# Side-chain replacements in a minibinder against citrate lyase holo-[acyl-carrier protein] synthase

Target, the Clostridiaceae enzyme or possibly one domain of it: MIKILEDREKRYEEILSLIKQSRGTVLCAKINYPGTNKNTKHSQKAFCILRKEIYNEFKKSIIKEKILNGYDGESMLLIIDLPEEEVKKRSIFLELNHPLGRIFDIDVYDKNGEPLSRKQFGFSERQCIVCNRSARECIINKSHSIDEVIEIINNAVEEYGEGYEK

Starting binder, 67 residues in four helices: SEEEAFEELFEIFDQFSGEEQYELAKELVPILKKEKGLSKEMKKKIVKALFSNVPKEIIERYFKEVQ

The predicted pose of the binder on its target:
Amino acid sequence: MIKILEDREKRYEEILSLIKQSRGTVLCAKINYPGTNKNTKHSQKAFCILRKEIYNEFKKSIIKEKILNGYDGESMLLIIDLPEEEVKKRSIFLELNHPLGRIFDIDVYDKNGEPLSRKQFGFSERQCIVCNRSARECIINKSHSIDEVIEIINNAVEEYGEGYEK
Amino acid sequence: SEEEAFEELFEIFDQFSGEEQYELAKELVPILKKEKGLSKEMKKKIVKALFSNVPKEIIERYFKEVQ
């Protein structure tokens, strides 16, 4: 927990530095993997899939890429030569439509260093990883144990990998 | 204990996305301000943990608000 929090602070300082470097849009992509161990075989495989999807989405608009590793898992920081609104909308689309999109955690920052919200662009809350209810409802009500959520994520990552290899 | 309460809060909070964490953190500040069972130091620790992806100026404003 303490090491995770320290790495979150360090990552945010990098995000602020990138915002100051360019007029482009800064994006942070990571896997929303629960529990105290953020660095598992499955979380790392999911991160590789996410990197590929983001690269395909933004392609030649990507000005700069930086990969971070730590106790909070792996994250990718990008500067993208597109307006904030467009980057956010495309990121939400990926989160909504990709088979693993429910575990994608893609933050897009304004020039003040604050993350943009789905609500600002008319999108509903993120869906629960396990069921069709909202993520907020399921997390607050503890509808699914952390171990159950991890098992669902790991299975989804393996299933996706099987289809990917074909 | 205060530390056990912090660990429980973190376990729940950690399951949210970065965007959701920021929005939820803003919702929790008024509740935290009114909480009589927590020390000022623990309230600041919680605020720092809840606002890990925003500028320090925002964190400092929330430090003052939960006093």

The site on the target took in the N-terminal stretch from M1 to Y12, strand residues D105 and D107, the loop from G113 toward R118, and a helical patch formed by R136, I139 and I140. All structures and outcomes here were computed by structure prediction, and none was measured. Each mutant was built on and compared with the incumbent, the best design so far, and its replacements were judged as a group.

## The turn between binder helices 1 and 2

E11M+F16T+L24E was predicted to diminish binding sharply. Binder F16 had lain against target R136, I139 and I140, whereas the small threonine reached only I139. Binder M11 left target I146 for G35 and T36, and binder E24 formed a salt bridge with target R136. The new bridge apparently could not make up for the lost nonpolar contact.

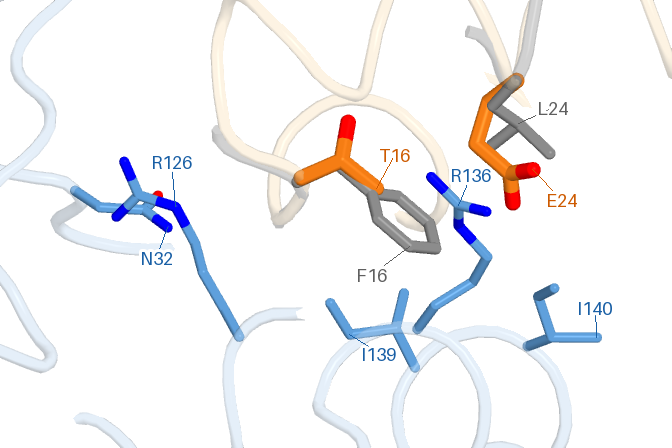
F16T and L24E near target R136, I139 and I140, with old side chains gray, new ones orange and target residues blue. Only one of the repeated predictions is pictured each time, with dashes for its possible hydrogen bonds; the text goes by what most predictions agree on, which may be fewer bonds.

A large drop in binding was also predicted for G18R+Q21D+L24M. Binder G18 had made a backbone hydrogen bond to target D105; arginine lost it and only grazed target R8 and D107. Binder D21 found no steady partner, while M24 gained contact with target R136 and I140. A bulky residue may have kept the start of helix 2 from approaching the strand closely.

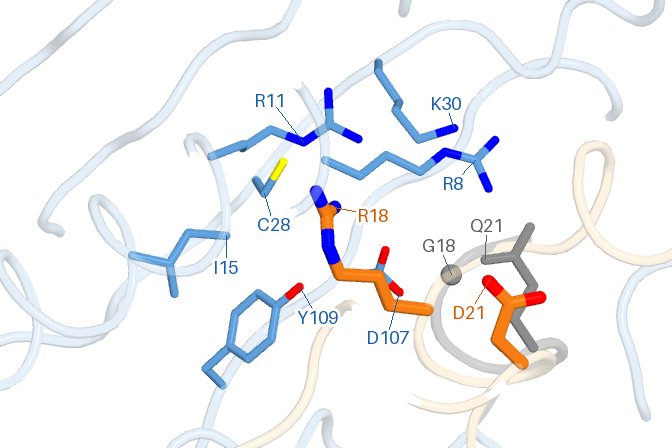
G18R and Q21D near target R8, R11, K30 and D107.

F16M+E19R+Y22R was predicted to diminish binding. Methionine kept the partners of binder F16, and binder R22 traded a hydrogen bond to target E114 for a salt bridge with D107. The likelier cost lay at binder E19, which had bridged to target K88 and made backbone-mediated hydrogen bonds with D107 and R118. Arginine lost these and set a positive charge beside target R118.

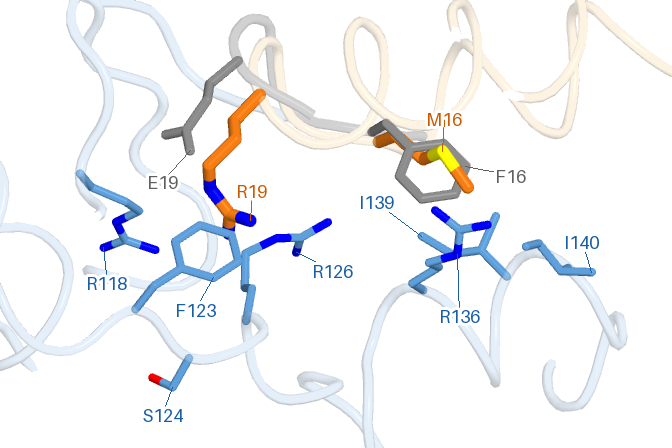
E19R and F16M near target R118, R126, R136 and I139.

With I12K+G18K+V54L, predicted binding fell steeply. Binder K18 kept the backbone bond to target D105 and added salt bridges to D105 and D107. Binder K12 hydrogen-bonded to the target I140 backbone, and L54 met target P115. Against these gains, binder F16 lost target I140, the binder's grip on target I4 and L5 loosened, and binder E19 sat near the like charge of target D107. The lysines may have shifted the whole binder.

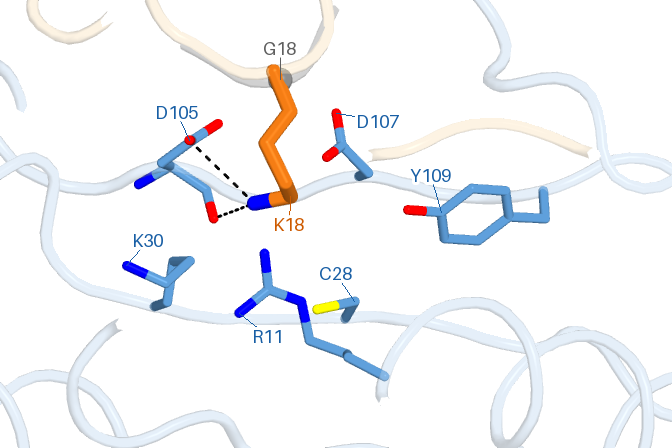
G18K beside target K30, D105 and D107.

## The loop between binder helices 3 and 4

F10M+N53Q+V54A was predicted to boost binding and became the incumbent. Binder N53 had touched only target Y12; glutamine, one carbon longer, also lay against R8 and hydrogen-bonded to R11. Binder M10 kept target M1 and L5 but gave up I4 and R8, and A54 stayed peripheral. The amide's extra reach was a plausible source of the gain, though it was not tested alone.

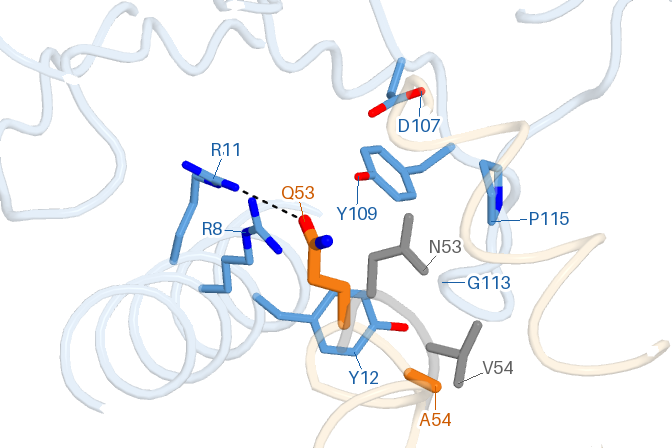
N53Q and V54A near target R8, R11, Y12 and P115.

For F16I+A54R+P55A, binding was predicted to diminish greatly, and the binder could not be placed with confidence. Binder F16 had covered the target's I139 patch, while binder A54 and P55 had sat by target Y12. A branched isoleucine and the loss of a loop-stiffening proline could each have been disruptive, but there were no reliable new contacts to examine.

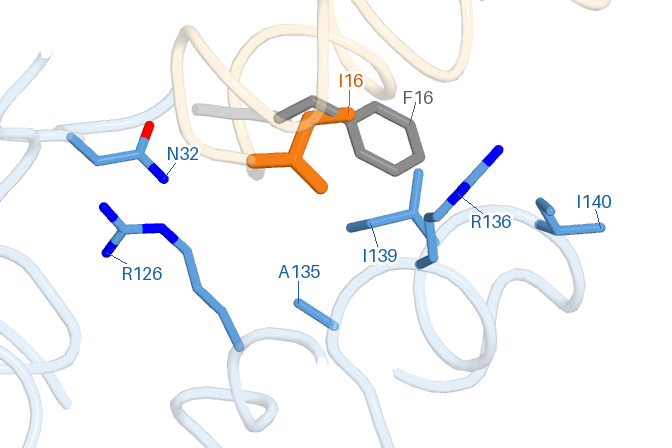
F16I with target R136, I139 and I140.

## The polar faces of binder helices 1 and 2

D14E+E20K+E27Q was predicted to diminish binding severely, and its placement was likewise uncertain. All three original binder acids had formed salt bridges: D14 with target R8 and K38, E20 with R126, and E27 with R136. Lengthening one acid, reversing another and neutralizing the third probably spoiled the match to this basic surface.

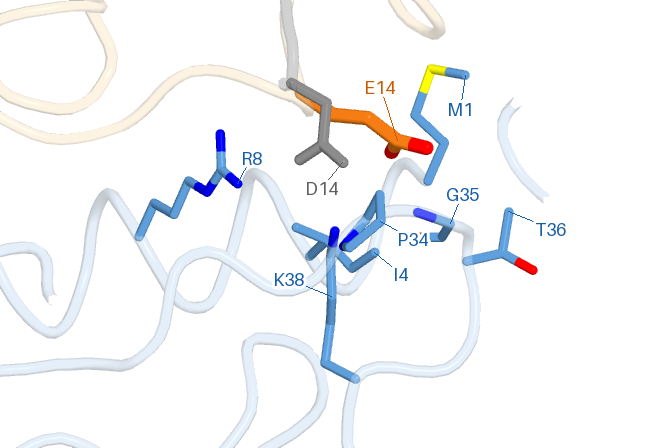
D14E near target M1, R8 and K38.

The prediction for E7A+D14V+F16H was a large loss of binding. Valine at binder position 14 reached target I4 and L5 and made backbone hydrogen bonds to R8 and K38, but had no charge to pair with them. Binder H16 gained a backbone bond to target R8 and kept I139, yet lost R136 and I140. Binder A7 only brushed target M1. The backbone bonds from binder Q15 to target N32 and binder G18 to target D105 also vanished, suggesting that the turn had moved.

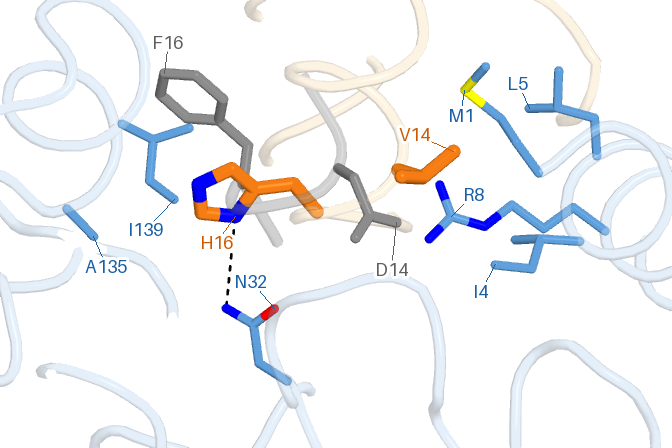
D14V and F16H near target L5, R8, N32 and I139.

M10W+E19N+K48N was predicted to diminish binding. Tryptophan added target R8 to the contacts of binder M10, but both amides removed salt bridges: binder 19 lost target K88, and binder 48 lost target E9. Binder N19 still hydrogen-bonded to target D107 and L116, so the missing charges seemed the more likely cause.

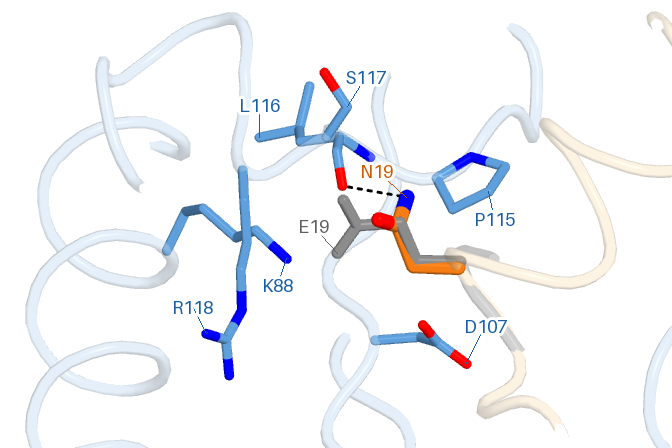
E19N among target K88, D107, L116 and S117.

Diminished binding was predicted for E11M+Q15K+A49G as well. Lysine preserved the contacts of binder Q15 with target N32, I139 and I146, and binder 49 remained marginal. Binder M11 again abandoned target I146, this time for M1, G35 and T36, and binder F16 lost target I140. Glycine might also have destabilized helix 3.

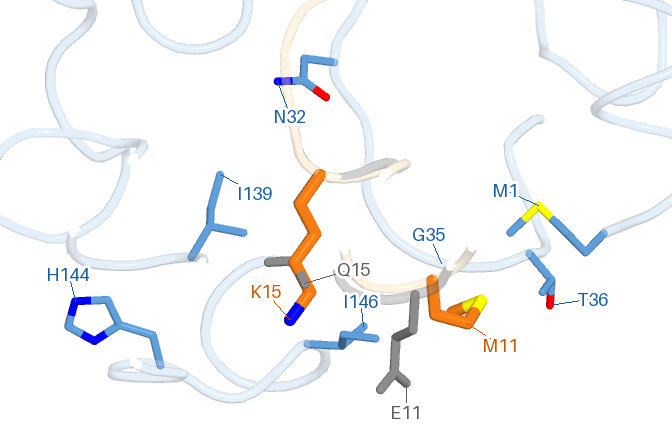
Q15K and E11M near target N32, G35, I139 and I146.

E27Q+A49Y+Q53K was predicted to diminish binding by a wide margin. Binder Y49 gained firmer contact with target L5, but Q27 could no longer form a salt bridge to target R136. Binder K53 kept target Y12 while exchanging the hydrogen bond to R11 for a like-charge encounter. Both changes plausibly suited the target's arginines poorly.

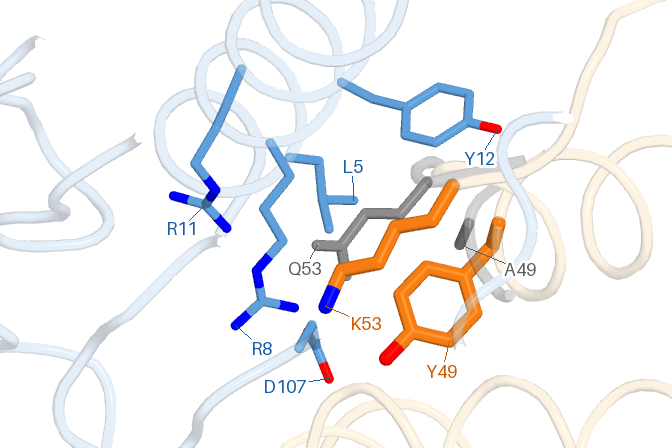
Q53K and A49Y near target L5, R11 and Y12.

Predicted binding diminished with S17D+E19D+Y22L. Binder D17 gained a hydrogen bond to target N32 and a salt bridge to R126, but sat close to acidic E95 and D105. Binder D19 lost target K88 and lay near D105 and D107, suggesting that this position needed glutamate's length as well as its charge. Binder L22 stayed against target E114 and P115, without tyrosine's hydrogen bond.

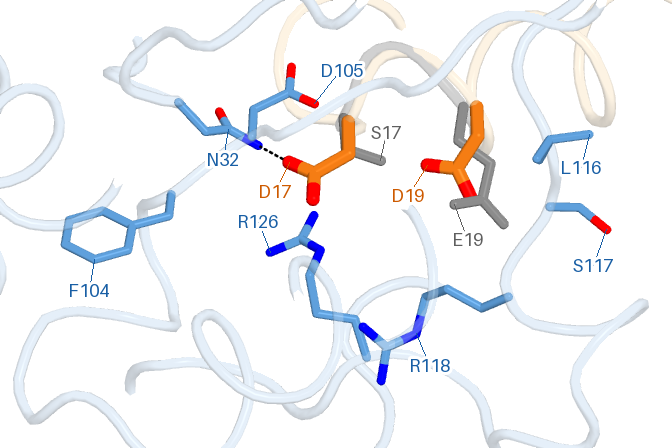
E19D and S17D near target N32, D105, R118 and R126.

## Binder position 52 and the neighboring helices

F16V+L24M+S52R was predicted to diminish binding heavily. Binder R52 formed a salt bridge with target E9, and M24 reached target R136 and I140. Binder V16, however, held only target I139, and the bridge from binder E20 to target R126 broke. Covering the patch from position 24 apparently did not stand in for the phenyl ring.

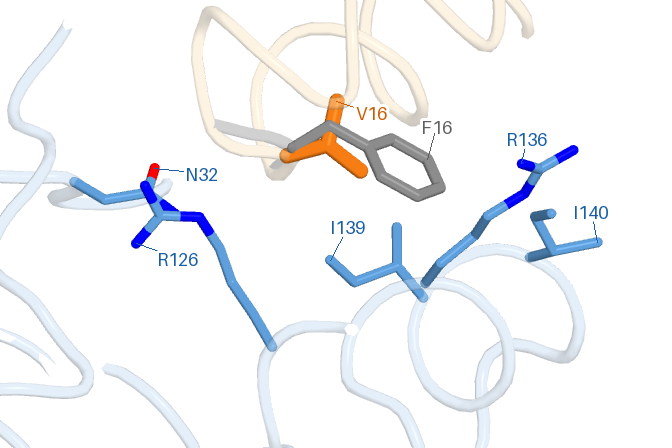
F16V beside target R136, I139 and I140.

Binding was predicted to diminish with M10F+S52P+Q53E. The restored binder F10 regained target I4, and P52 touched target R8. Binder E53 gained a salt bridge to target R11 and a hydrogen bond to Y109, but lost R8 and approached the negative D107. With both charges nearby, the site may have suited a neutral amide better.

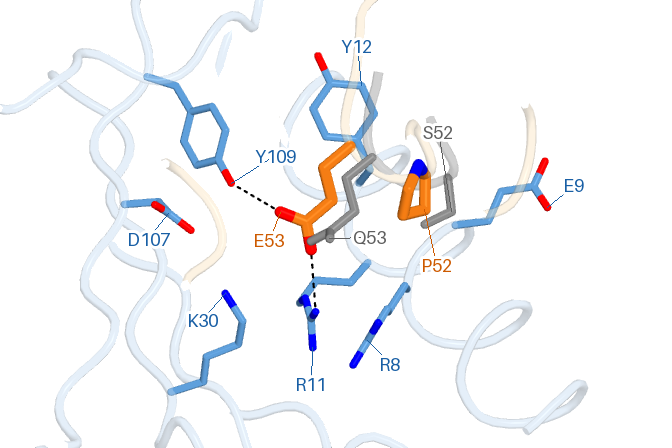
Q53E and S52P near target R8, R11, D107 and Y109.

K45Y+S52V+Y62K was predicted to boost binding, and all three replacements were carried forward. Binder S52 had only skimmed the target's first helix, whereas valine settled against target E9. Binder Y45 lightly touched target I2, and position 62 had no steady contact before or after. Binder P55 and I58 both gained target E114, so a better-seated loop and helix 4 may have contributed.

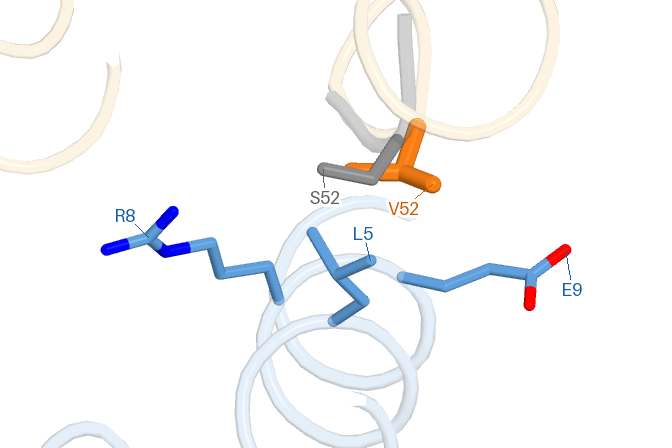
S52V beside target L5, R8 and E9.

A boost in binding was predicted for Y22F+I59L+F63L, which took over as the incumbent. Binder F22 still lay against target E114 and P115, although removing the hydroxyl ended the hydrogen bond to E114. Binder positions 59 and 63 had no steady target contact in either design. The contacts did not explain the gain, which might have come from the binder's internal packing.

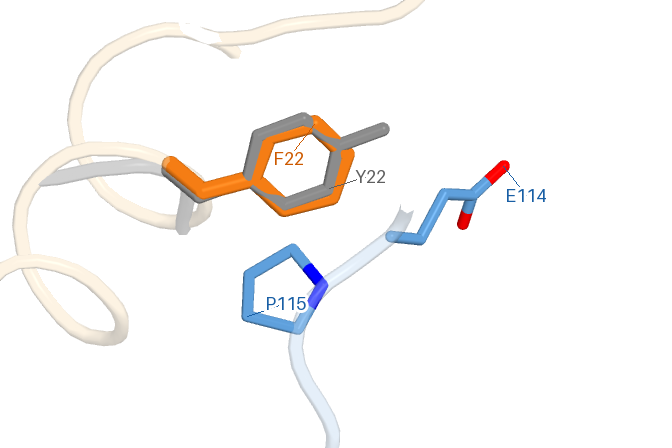
Y22F against target E114 and P115.

## Binder residues along the target's strand and loops

G18Y+F22H+Q53M was predicted to diminish binding. Binder Y18 kept the backbone bond to target D105 and added contact with D107, while H22 restored a hydrogen bond to target E114. Binder M53 lay against target R8, R11 and Y12 but could not reproduce glutamine's hydrogen bond to R11. That loss, or reduced backbone freedom at position 18, could have outweighed the additions.

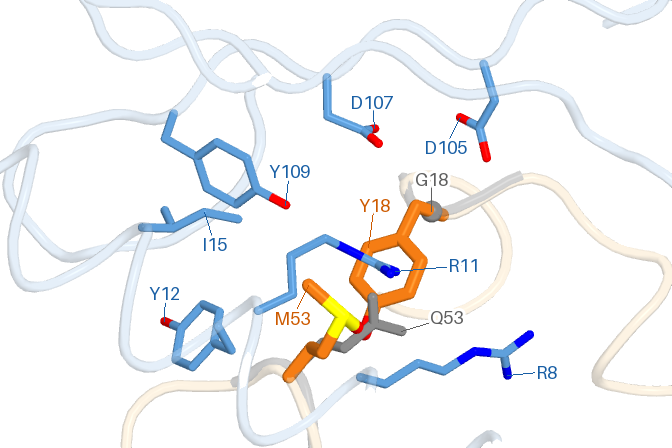
Q53M and G18Y near target R11, Y12, D105 and D107.

For E8I+Q15N+E20Q, the prediction was diminished binding. Binder E8 had been forming a salt bridge with target K142, and isoleucine made no steady contact. Binder Q20 still touched target R126 but lost the charge pairing. The shorter binder N15 kept target N32 and I139 but no longer reached I146. Each replacement removed an interaction, so any could have contributed.

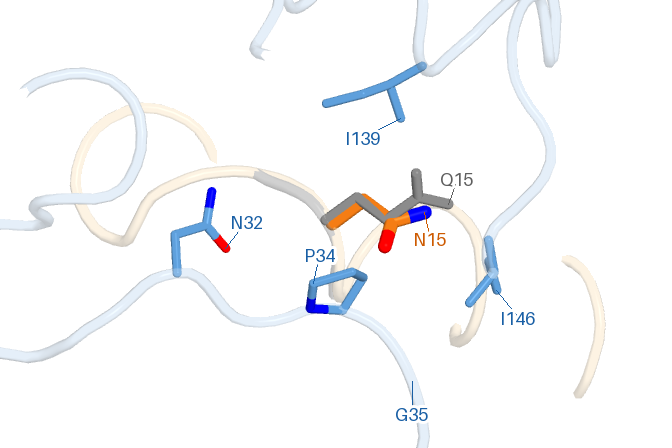
Q15N near target N32, I139 and I146.

F16L+S17R+E27Q was predicted to diminish binding. Binder L16 held target R136 and I139 but missed I140, and Q27 reduced the salt bridge with target R136 to a hydrogen bond. Binder R17 paired with target E95 while crowding the positive R118 and R126. Like aspartate before it, arginine met like charges here, which may have favored the small, neutral serine.

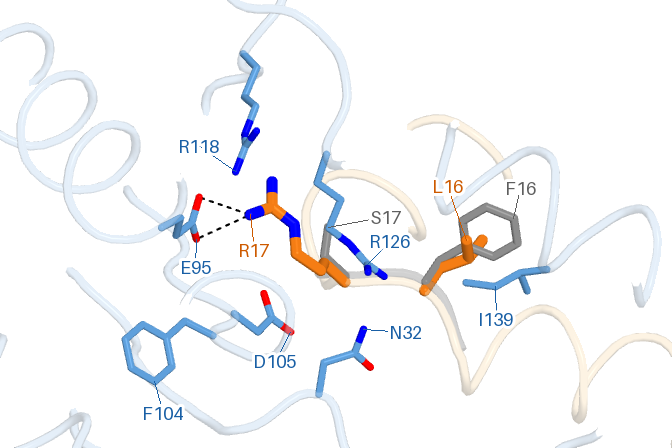
S17R and F16L near target E95, R118, R126 and I139.

## What the target wants from a binder

The best design carried F10M+Y22F+K45Y+S52V+N53Q+V54A+I59L+Y62K+F63L. Its interface was modelled with confidence, and it was predicted to bind far better than the start.

Final binder: SEEEAFEELMEIFDQFSGEEQFELAKELVPILKKEKGLSKEMKKYIVKALFVQAPKEILERKLKEVQ

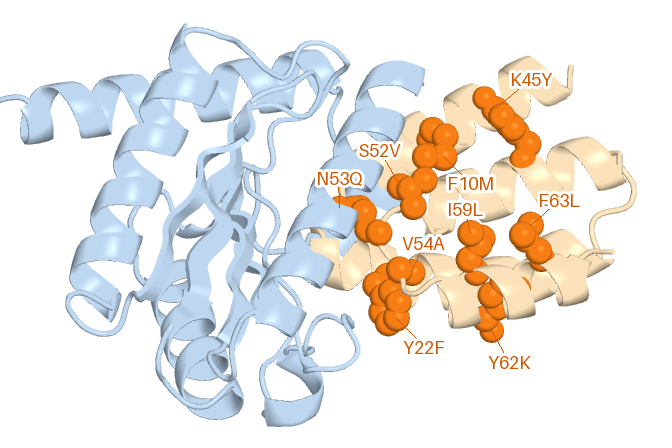
The final complex, with the target pale blue, the binder pale orange and the side chains that differ from the start as orange spheres.

Because replacements always came in groups, these preferences are inferences. The predictions favored phenylalanine at binder 16, spanning target R136, I139 and I140, and glycine at binder 18, with its backbone bonded to target D105. Around that turn they favored binder acids facing the target's basic residues: E8 to K142, D14 to R8 and K38, E19 to K88, E20 to R126, and E27 to R136. Binder E11 and Q15 were best left against target I146.

Along the target's first helix, the favored binder residues were methionine at 10, valine at 52 and glutamine at 53, whose neutral amide reached target R11. Phenylalanine at binder 22 covered target E114 and P115 without needing a hydrogen bond.

The predictions argued against shrinking binder 16, enlarging 18, shortening 19, neutralizing or reversing the bridging acids, and placing either charge at 17 or 53. A new salt bridge was no guarantee of better predicted binding when it brought like charges together or came at the expense of existing contacts.